Nanobody variants against a Patescibacteria VapC ribonuclease

The target is ribonuclease VapC from the Patescibacteria group.

Target sequence: MEKIVIDTDILINYWRGEVAPLSELLKQGAEGSLELVASPIMLFEFYSGLELESPASRERADLLFSQFFIQDVTPPIAKLAAQLVRKNKLEGKVGKLDVLIAATAMILGAKLLTENRRHFTLIPGVHFVE

Starting nanobody, numbered sequentially along the chain: DVQLVESGGGLVQAGGSLRVSCAASGRSISDYNMGWFRQAPGKEREFVAAILWFIDSAYYADSVKGRFTISRDSAKNTVYLQMNSLKPEDTAVYYCAANRKSSLNRFKRGLGLDYWGQGTQVTVSS

This is the structural model for those sequences.
């Protein structure tokens, strides 16, 4: 089954009304034809937004994330991210959280859906959703 | 591994209430999606309620929404199902189930449910 890691910017755009591209993927995930993946990193980034101050907004966000498989940042993922930073001299060039998101996708054999591919172009081995 | 043991089933009159419990051992329930399924005689096992490992909100089958409440007590490593306004159609064996990190949709379909209790009988008389 295909796995797709959804970057935070896609989730934020969906939340604000830009239903594509995530709306079709949510339908496919509900049908069981693919698995949508999020990281606790994305939960941290998403729920820290000021739009999430109200309990109603947090409940709505909970419903959105209930549709995802939440992949922990495991030691293998953390060690891969560290290796990517070292081997490719990424310190100061790519955000550490982005490297962890990329490592998550790589460990899972998943594609990454993002609006900001440039954040990831220096990280070898990332496969994007077209 | 996590082991699940249900308790609290019994006979109750229609309109009554009952609380069933699922005691977990071996691992903390805070790491698992937890929920309840039920199986009436001659029917397939069906989803009743779930609570996901990272969410405080609960999710219910339409047939029990508004009448049943799932909750968890991490200190006691236990999940509860409070069943109110019981109907004869609620008569079933109630099973506690758990898995790790799946989406709600997969949980509701019974996909990847690695851990099940033995079940507890709930009988609602007319």
């Amino acid at each position: 089954m295909e796995k797709i890691v959804i970057d935070t910017d896609i989730l934020i755009n969906y939340w604000r009304g830009e239903v594509a591209p995530l709306s079709e993927l949510l339908k496919q995930g509900a049908e069981g034809s693919l698995e949508l993946v999020a990281s606790p990193i994305m939960l941290f980034e998403f729920y820290s937004g000021l739009e999430l101050e109200s309990p109603a907004s947090r409940e709505r966000a909970d419903l959105l994330f209930s549709q995802f498989f939440i992949q922990d940042v495991t030691p293998p993922i953390a060690k891969l991210a560290a290796q990517l930073v070292r081997k490719n001299k990424l310190e100061g060039k790519v955000g550490k959280l982005d490297v962890l998101i990329a490592a998550t996708a790589m460990i899972l054999g998943a594609k990454l859906l993002t609006e900001n591919r440039r954040h990831f172009t220096l990280i070898p081995g990332v496969h994007f959703v077209e | 591994d996590v082991q699940l043991v249900e308790s609290g089933g019994g006979l109750v009159q229609a309109g009554g209430s009952l609380r069933v419990s699922c005691a977990a051992s071996g691992r903390s329930i805070s790491d698992y999606n937890m929920g309840w399924f039920r199986q009436a005689p001659g029917k397939e096992r069906e989803f009743v309620a779930a609570i996901l490992w990272f969410i405080d909100s609960a999710y219910y089958a339409d047939s029990v929404k508004g009448r049943f409440t799932i909750s968890r007590d991490s200190a006691k490593n236990t999940v509860y199902l409070q069943m109110n306004s019981l109907k004869p159609e609620d008569t079933a064996v109630y099973y506690c189930a758990a898995n790790r990190k799946s989406s709600l949709n997969r949980f509701k379909r019974g996909l990847g449910l690695d851990y099940w209790g033995q079940g507890t009988q709930v009988t609602v008389s007319s």

The structures and binding effects described here, however plausible, come from computation and have not been measured.

Candidate 1 makes two CDR3 changes to the starting nanobody, S103->P/R106->Y. S103 lies against target Q67 and F68, while R106 only grazes target M1 and E35. Predicted affinity rises, and this becomes the reference. P103 keeps the serine's partners and adds target F69, which Y106 and binder S102 also meet, although K101 leaves it and contacts with target A30 and E31 weaken. Two rings probably suit this aromatic loop residue better than serine and arginine do, and proline may also stiffen CDR3.

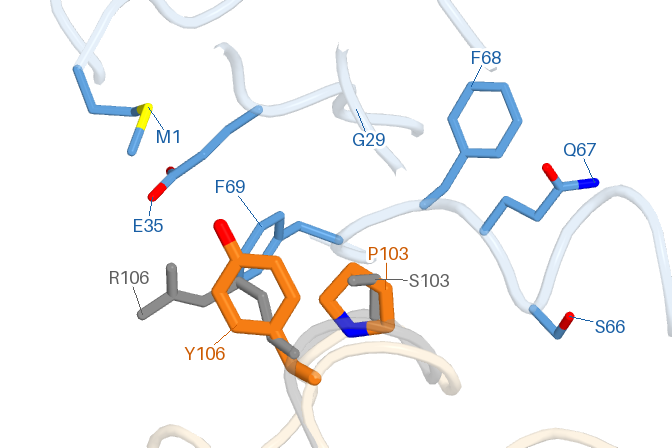
S103->P/R106->Y near target Q67, F68 and F69, with old side chains in gray, new ones in orange and target residues in blue. Only one of the repeated predictions is pictured each time, with dashes for its possible hydrogen bonds; the text goes by what most predictions agree on, which may be fewer bonds.

Candidate 2 carries I55->L/S57->V/R109->F. In CDR2, I55 rests on target D62 and S66, and S57 hydrogen-bonds to D62; in CDR3, R109 brushes target A30, E31 and G32. The candidate is far inferior by the score, and no reliable binding pose emerges. Valine has no hydroxyl to offer the aspartate, a plausible cost, but the other changes may contribute.

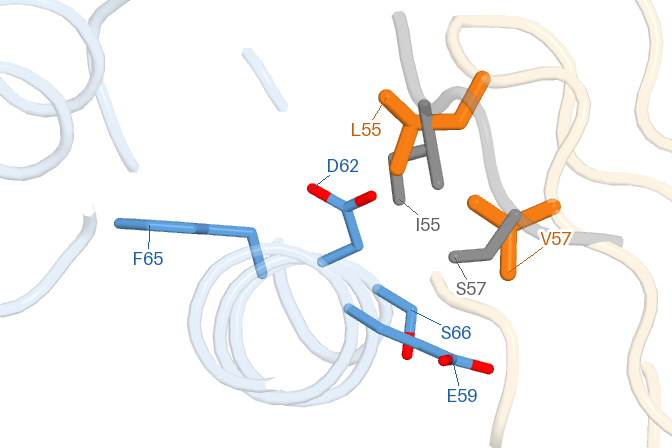
I55->L/S57->V beside target D62, F65 and S66.

Candidate 3 is W53->Y/Y59->N/Y106->L. W53 contacts target I70, Y59 skims the helix at target D62, L63 and S66, and Y106 sits on target F69. It comes out behind in the prediction. Y53 trades the I70 contact for a hydrogen bond to target D72, N59 hardly reaches L63, and L106 stays on F69. The binder also loses its K101 salt bridge and some F54 and I55 packing. Smaller side chains may cover the nonpolar surface less well.

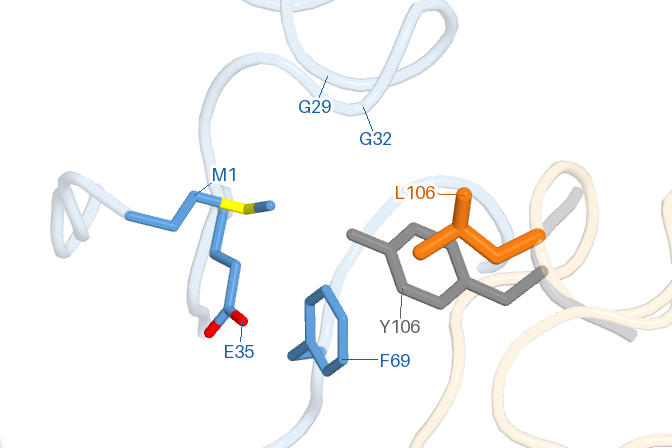
Y106->L with target G32, E35 and F69.

Candidate 4 introduces A58->T/K101->N/S102->G. A58 in CDR2 has no stable partner, K101 forms a salt bridge with target D72, and S102 touches target F69. Predicted affinity is higher, so all three changes enter the reference. N101 lies on F69 and hydrogen-bonds to the backbone of target I70, while G102 makes only faint contact and T58 none that persists. A short amide fitted to the target loop, perhaps helped by a flexible glycine, appears to outweigh the lost salt bridge and some lost packing by I55 and P103.

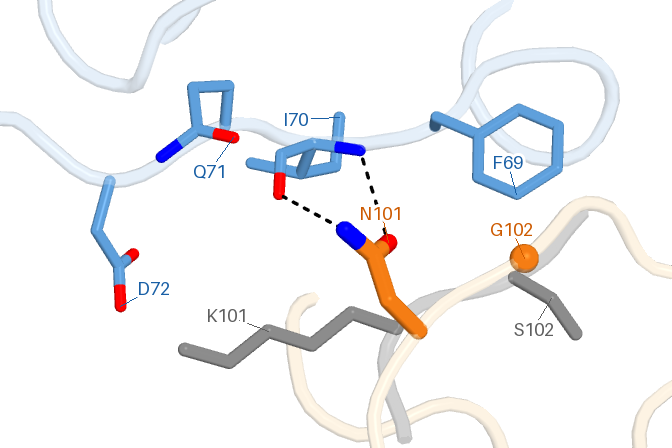
K101->N/S102->G along target F69, I70 and D72.

Candidate 5 pairs I29->V/N105->S. I29 in CDR1 makes no lasting target contact, and N105 just reaches target A30. Predicted affinity is essentially unchanged, and the reference is kept. S105 settles against A30 while V29 stays out of the interface, so the added contact seems to be worth little here.

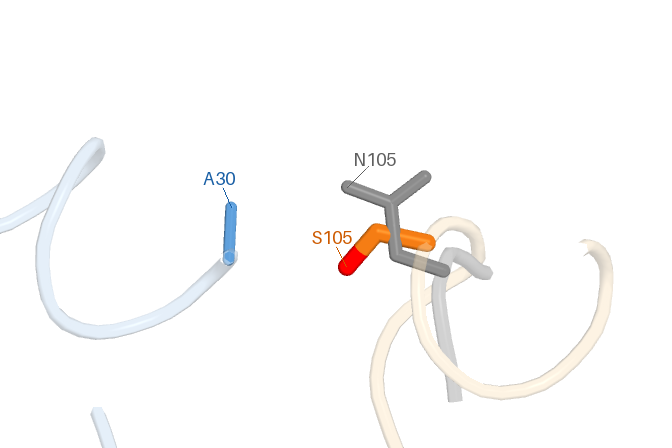
N105->S next to target A30.

Candidate 6 tests D56->K/G102->W/L104->Y. D56 grazes target D62, G102 lightly touches target F68 and F69, and L104 rests on target S66, with a hydrogen bond between their backbones. Predicted affinity falls sharply, and the complex cannot be modelled with confidence. Two large aromatic groups may crowd CDR3 where it runs close to the target, though the charge reversal at 56 cannot be excluded.

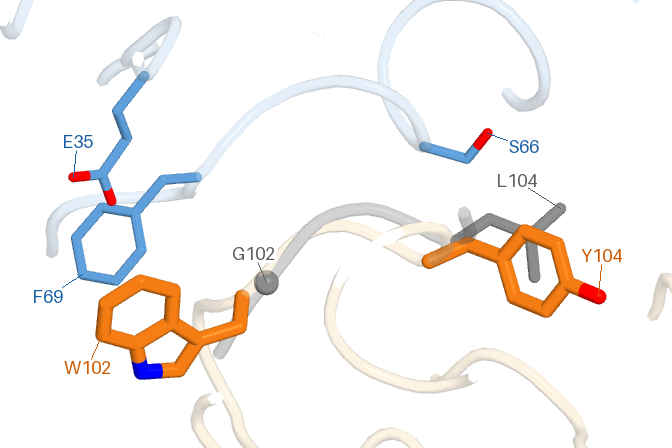
G102->W/L104->Y near target S66 and F69.

Candidate 7 combines W53->M/N105->L, replacing the tryptophan on target I70 and the asparagine at the edge of target A30. It comes out far behind in the prediction. The pose shifts: M53 finds no stable partner, L105 makes only slight contact with A30, F54 leaves target F65, and I55 and S57 lose contacts with target D62. The broad tryptophan ring may help seat CDR2 in a way that flexible methionine cannot, although the leucine could also be responsible.

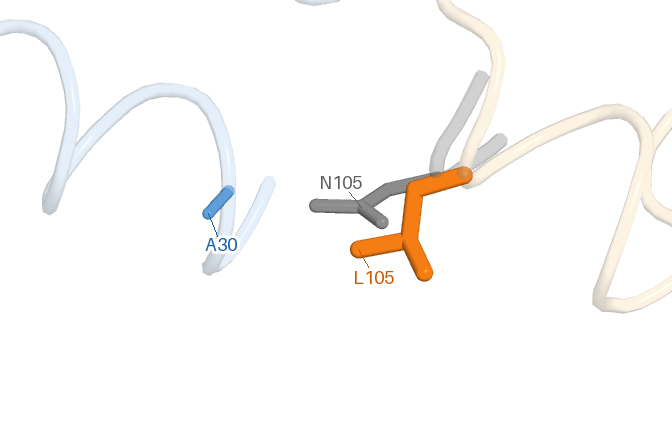
N105->L next to target A30.

In candidate 8, I55->V/P103->Q alters residues that lie on target D62 and on target Q67 and F69, respectively. The result is far inferior by the score, with no dependable pose. Glutamine gives up the backbone restraint of proline and valine shortens the reach toward the helix; either might loosen the fit.

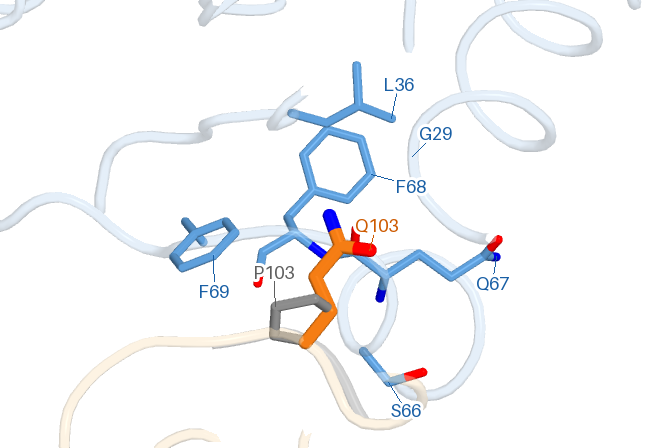
P103->Q near target Q67, F68 and F69, with the variant laid onto the earlier design's pose.

Candidate 9 changes CDR2 by D56->E/S57->H/Y59->H. S57 hydrogen-bonds to target D62 through both backbone and side chain, while D56 and Y59 touch the same helix only lightly. Predicted affinity is lower. H57 still contacts D62 and reaches target L63, but now hydrogen-bonds to target E59; E56 and H59 remain marginal. Binder R109 also loses a hydrogen bond to the backbone of target A30. The new bond to E59 probably does not make up for serine's close pairing with D62.

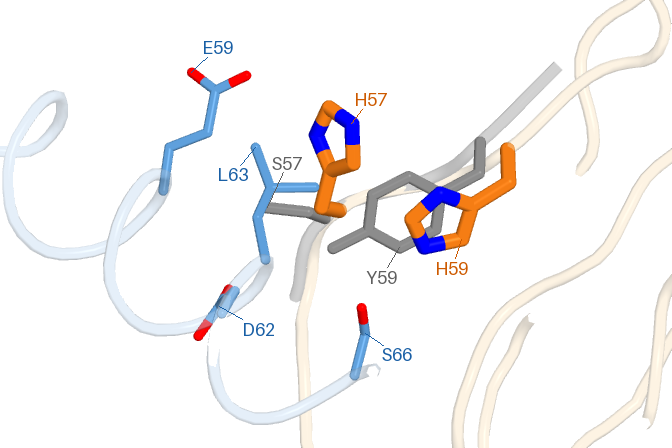
S57->H/Y59->H along target E59, D62, L63 and S66.

Candidate 10 is I29->V/N105->S/K108->E. Of the original residues, only N105 touches the target, weakly at A30. The candidate is superior by the score and becomes the reference. S105 sits against A30, and binder Y59 gains a hydrogen bond to the backbone of target D62. Because the first two changes were neutral in candidate 5, the gain points to K108->E, at least in this background. E108 has no stable target contact, so the contacts do not directly explain it; an effect on CDR3 shape or charge is possible.

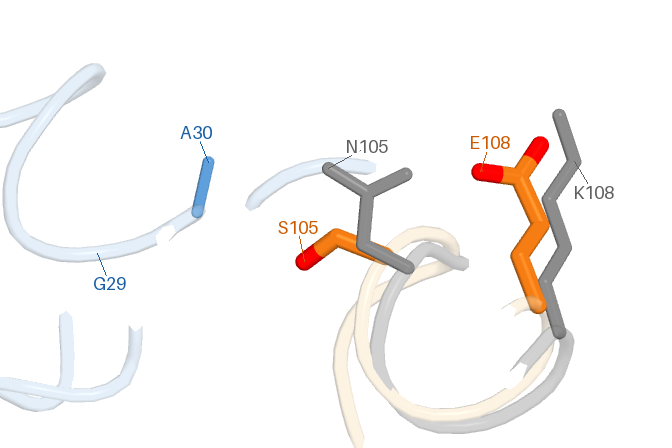
N105->S/K108->E with target G29 and A30.

Candidate 11 carries I55->N/S57->N/N101->Y. I55 and S57 both engage target D62, and N101 contacts target F69 and the I70 backbone. Predicted affinity drops steeply, and the nanobody has no well-defined placement. Disturbing the polar contacts of both loops at once is a likely cause, though the individual effects cannot be separated.

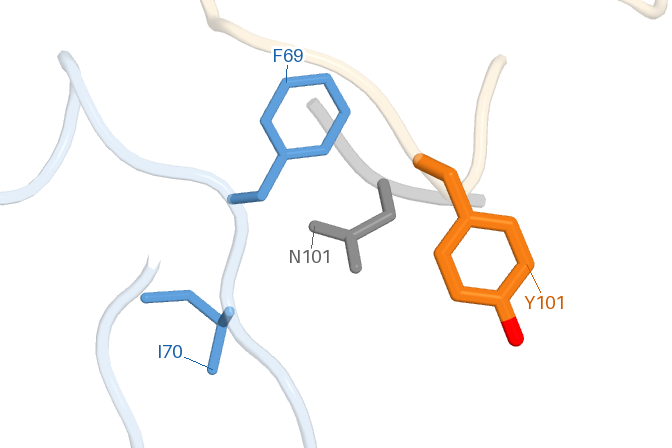
N101->Y beside target F69 and I70, with the variant laid onto the earlier design's pose.

Candidate 12 makes the changes F54->I/I55->Y/L104->F. F54 spans target F65 and I70, I55 lies on target D62, and L104 on target S66. It is far inferior by the score and yields no trustworthy pose. The changes remove a ring from a hydrophobic patch and add rings against the helix, which may leave a gap in one place and crowding in another.

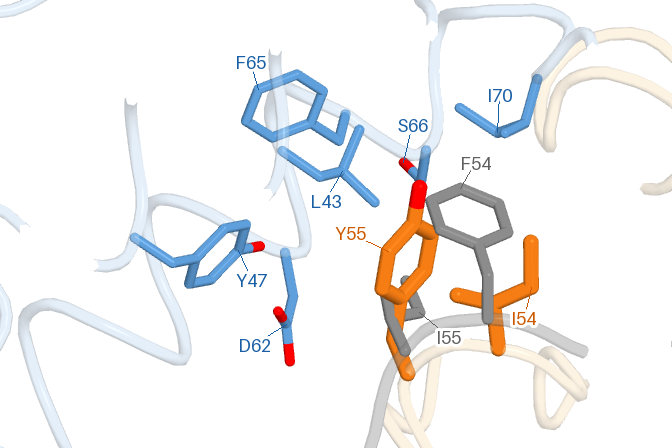
F54->I/I55->Y among target L43, D62, F65, S66 and I70.

Candidate 13 is F54->I/S57->Y/R109->Y. F54 covers target F65 and I70, S57 bonds to target D62, and R109 bonds to the backbone of target A30. Predicted affinity is much lower. I54 retains only I70, and Y57 spreads over the helix without the hydrogen bonds to D62, while Y109 keeps the A30 bond and adds target E31. Binder I55 and Y106 find new partners, but W53 leaves I70 and Y59 loses its D62 bond. The added contacts apparently cannot replace CDR2's aromatic packing and hydrogen bonds.

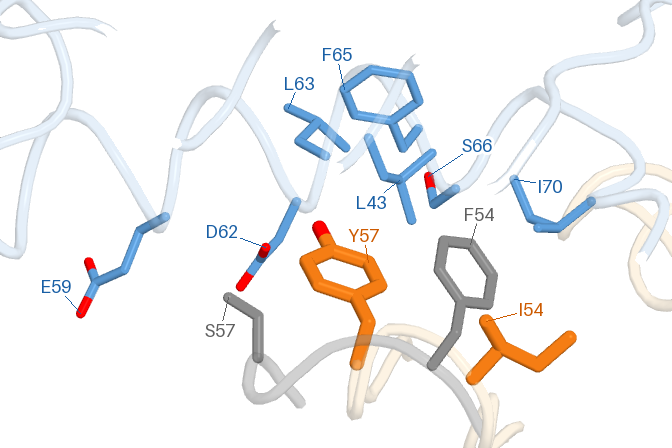
F54->I/S57->Y with target D62, L63, F65, S66 and I70.

Candidate 14 alters CDR3 by G102->S/P103->N/R109->Q. G102 skims target F68 and F69, P103 contacts target Q67 and F69, and R109 bonds to the target A30 backbone. It lands far behind in the prediction, without a credible pose. Serine at 102 was compatible with a pose earlier, so the loss of proline or of the long arginine is the likelier cause.

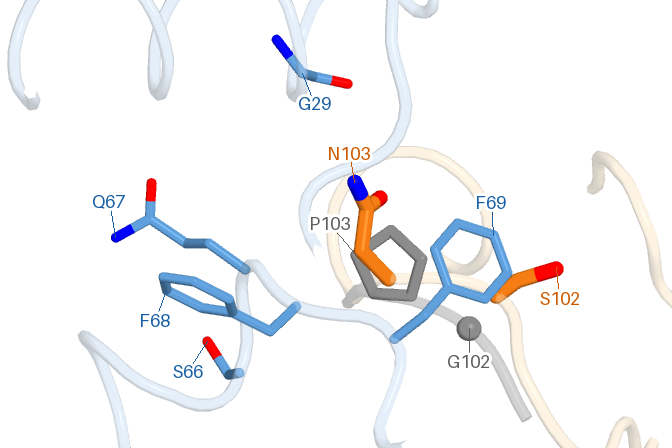
G102->S/P103->N near target Q67, F68 and F69, with the variant laid onto the earlier design's pose.

Candidate 15, N101->R/P103->S/Y106->R, replaces three residues that contact target F69, returning two to their starting identities. Predicted affinity falls by a large margin. R101 touches F69 and forms a salt bridge with target D72, but lacks the I70 hydrogen bond. S103 and R106 revert to their starting contacts, off F69, and binder S57 and Y59 lose bonds to target D62. Together with candidates 1 and 4, this suggests that covering F69 matters more than pairing charges with D72.

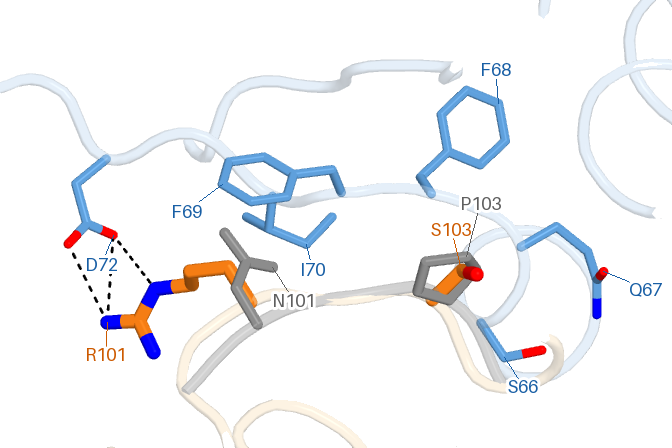
N101->R/P103->S along target Q67, F68, F69, I70 and D72.

Candidate 16 introduces F54->L/S105->N/Y106->V. F54 lies on target F65 and I70, S105 on target A30, and Y106 on target G32 and F69. By the score it is far inferior, and its pose is unresolved. Asparagine at 105 was tolerated in earlier references, so the removal of the two aromatic rings is the more probable explanation.

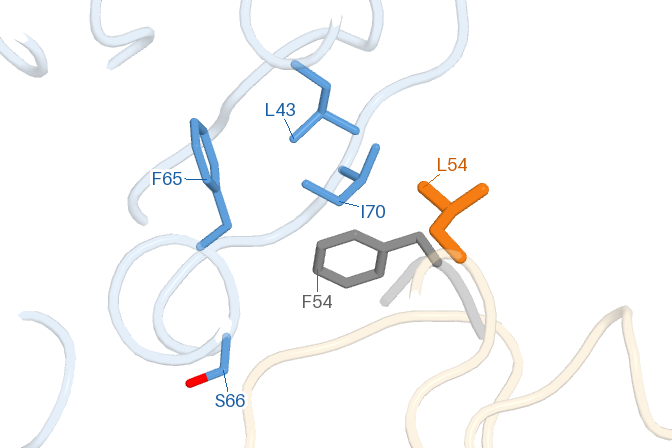
F54->L near target L43, F65 and I70, with the variant laid onto the earlier design's pose.

Candidate 17 tests D56->T/N101->G/S105->D. D56 is in weak contact with target D62, N101 engages target F69 and I70, and S105 meets target A30. Predicted affinity is far lower, and no convincing complex forms. Glycine leaves no side chain to rest on F69, and aspartate brings a charge to a nonpolar contact; both may be unfavorable.

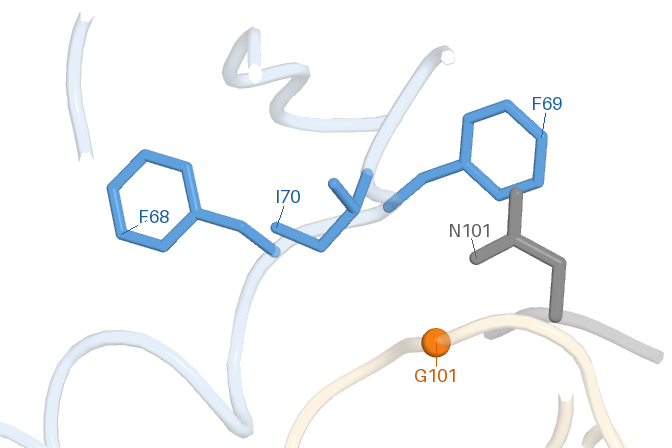
N101->G beside target F68, F69 and I70.

Candidate 18 enlarges neighboring CDR3 residues with L104->Y/S105->L. L104 contacts target S66 and hydrogen-bonds to its backbone, and S105 touches target A30. It comes out well behind in the prediction, a large loss. Both new residues keep those contacts, but binder Y59 loses its bond to target D62 and Y106 leaves target G32. Extra bulk may displace nearby residues, although these modest contact changes do not fully explain the size of the drop.

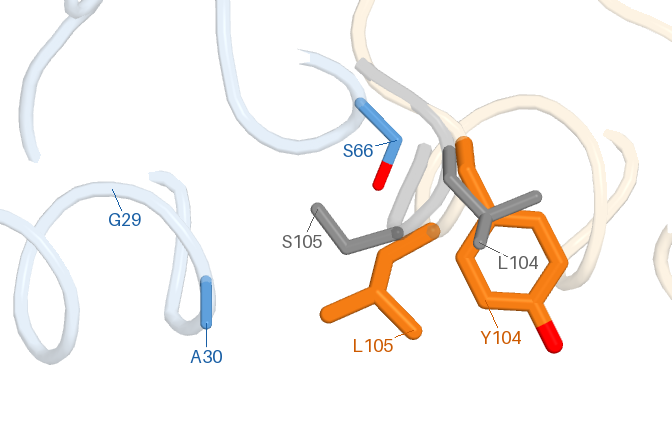
L104->Y/S105->L with target G29, A30 and S66.

The best design is candidate 10, which carries I29->V/A58->T/K101->N/S102->G/S103->P/N105->S/R106->Y/K108->E relative to the start. It is far superior to the starting nanobody by the score, and its predicted interface is moderately confident.

Final sequence: DVQLVESGGGLVQAGGSLRVSCAASGRSVSDYNMGWFRQAPGKEREFVAAILWFIDSTYYADSVKGRFTISRDSAKNTVYLQMNSLKPEDTAVYYCAANRNGPLSYFERGLGLDYWGQGTQVTVSS

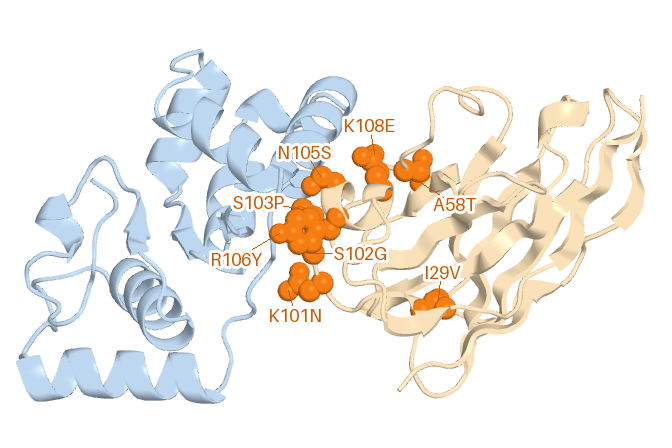
The final complex, with the target in pale blue, the binder in pale orange and side chains that differ from the start as orange spheres.

The predictions favor a binder that holds the target helix from D62 to Q67 together with the following loop at F69 and I70. In CDR2, this means aromatic W53 and F54 on target I70, with F54 also covering F65, and aliphatic L52 and I55 against target S66 and D62. A small hydroxyl residue at binder position 57 suits hydrogen bonding to D62, supported by Y59, which also rests on target L63.

In CDR3, the predictions favor N101, P103 and aromatic Y106 around target F69, with N101 bonding to the I70 backbone and a small residue at 102. L104 pairs with the backbone of target S66, while small S105 and long R109 meet target A30. Glutamate is preferred to lysine at binder position 108 despite making no steady contact.

Changes to avoid, as far as the predictions go, are smaller side chains at binder positions 53, 54 and 106, replacement of I55, S57 or P103, and bulky residues at 102, 104 and 105. A salt bridge to target D72 appears dispensable. Because the changes were made in groups, these preferences are inferences from recurring patterns rather than isolated effects of single residues.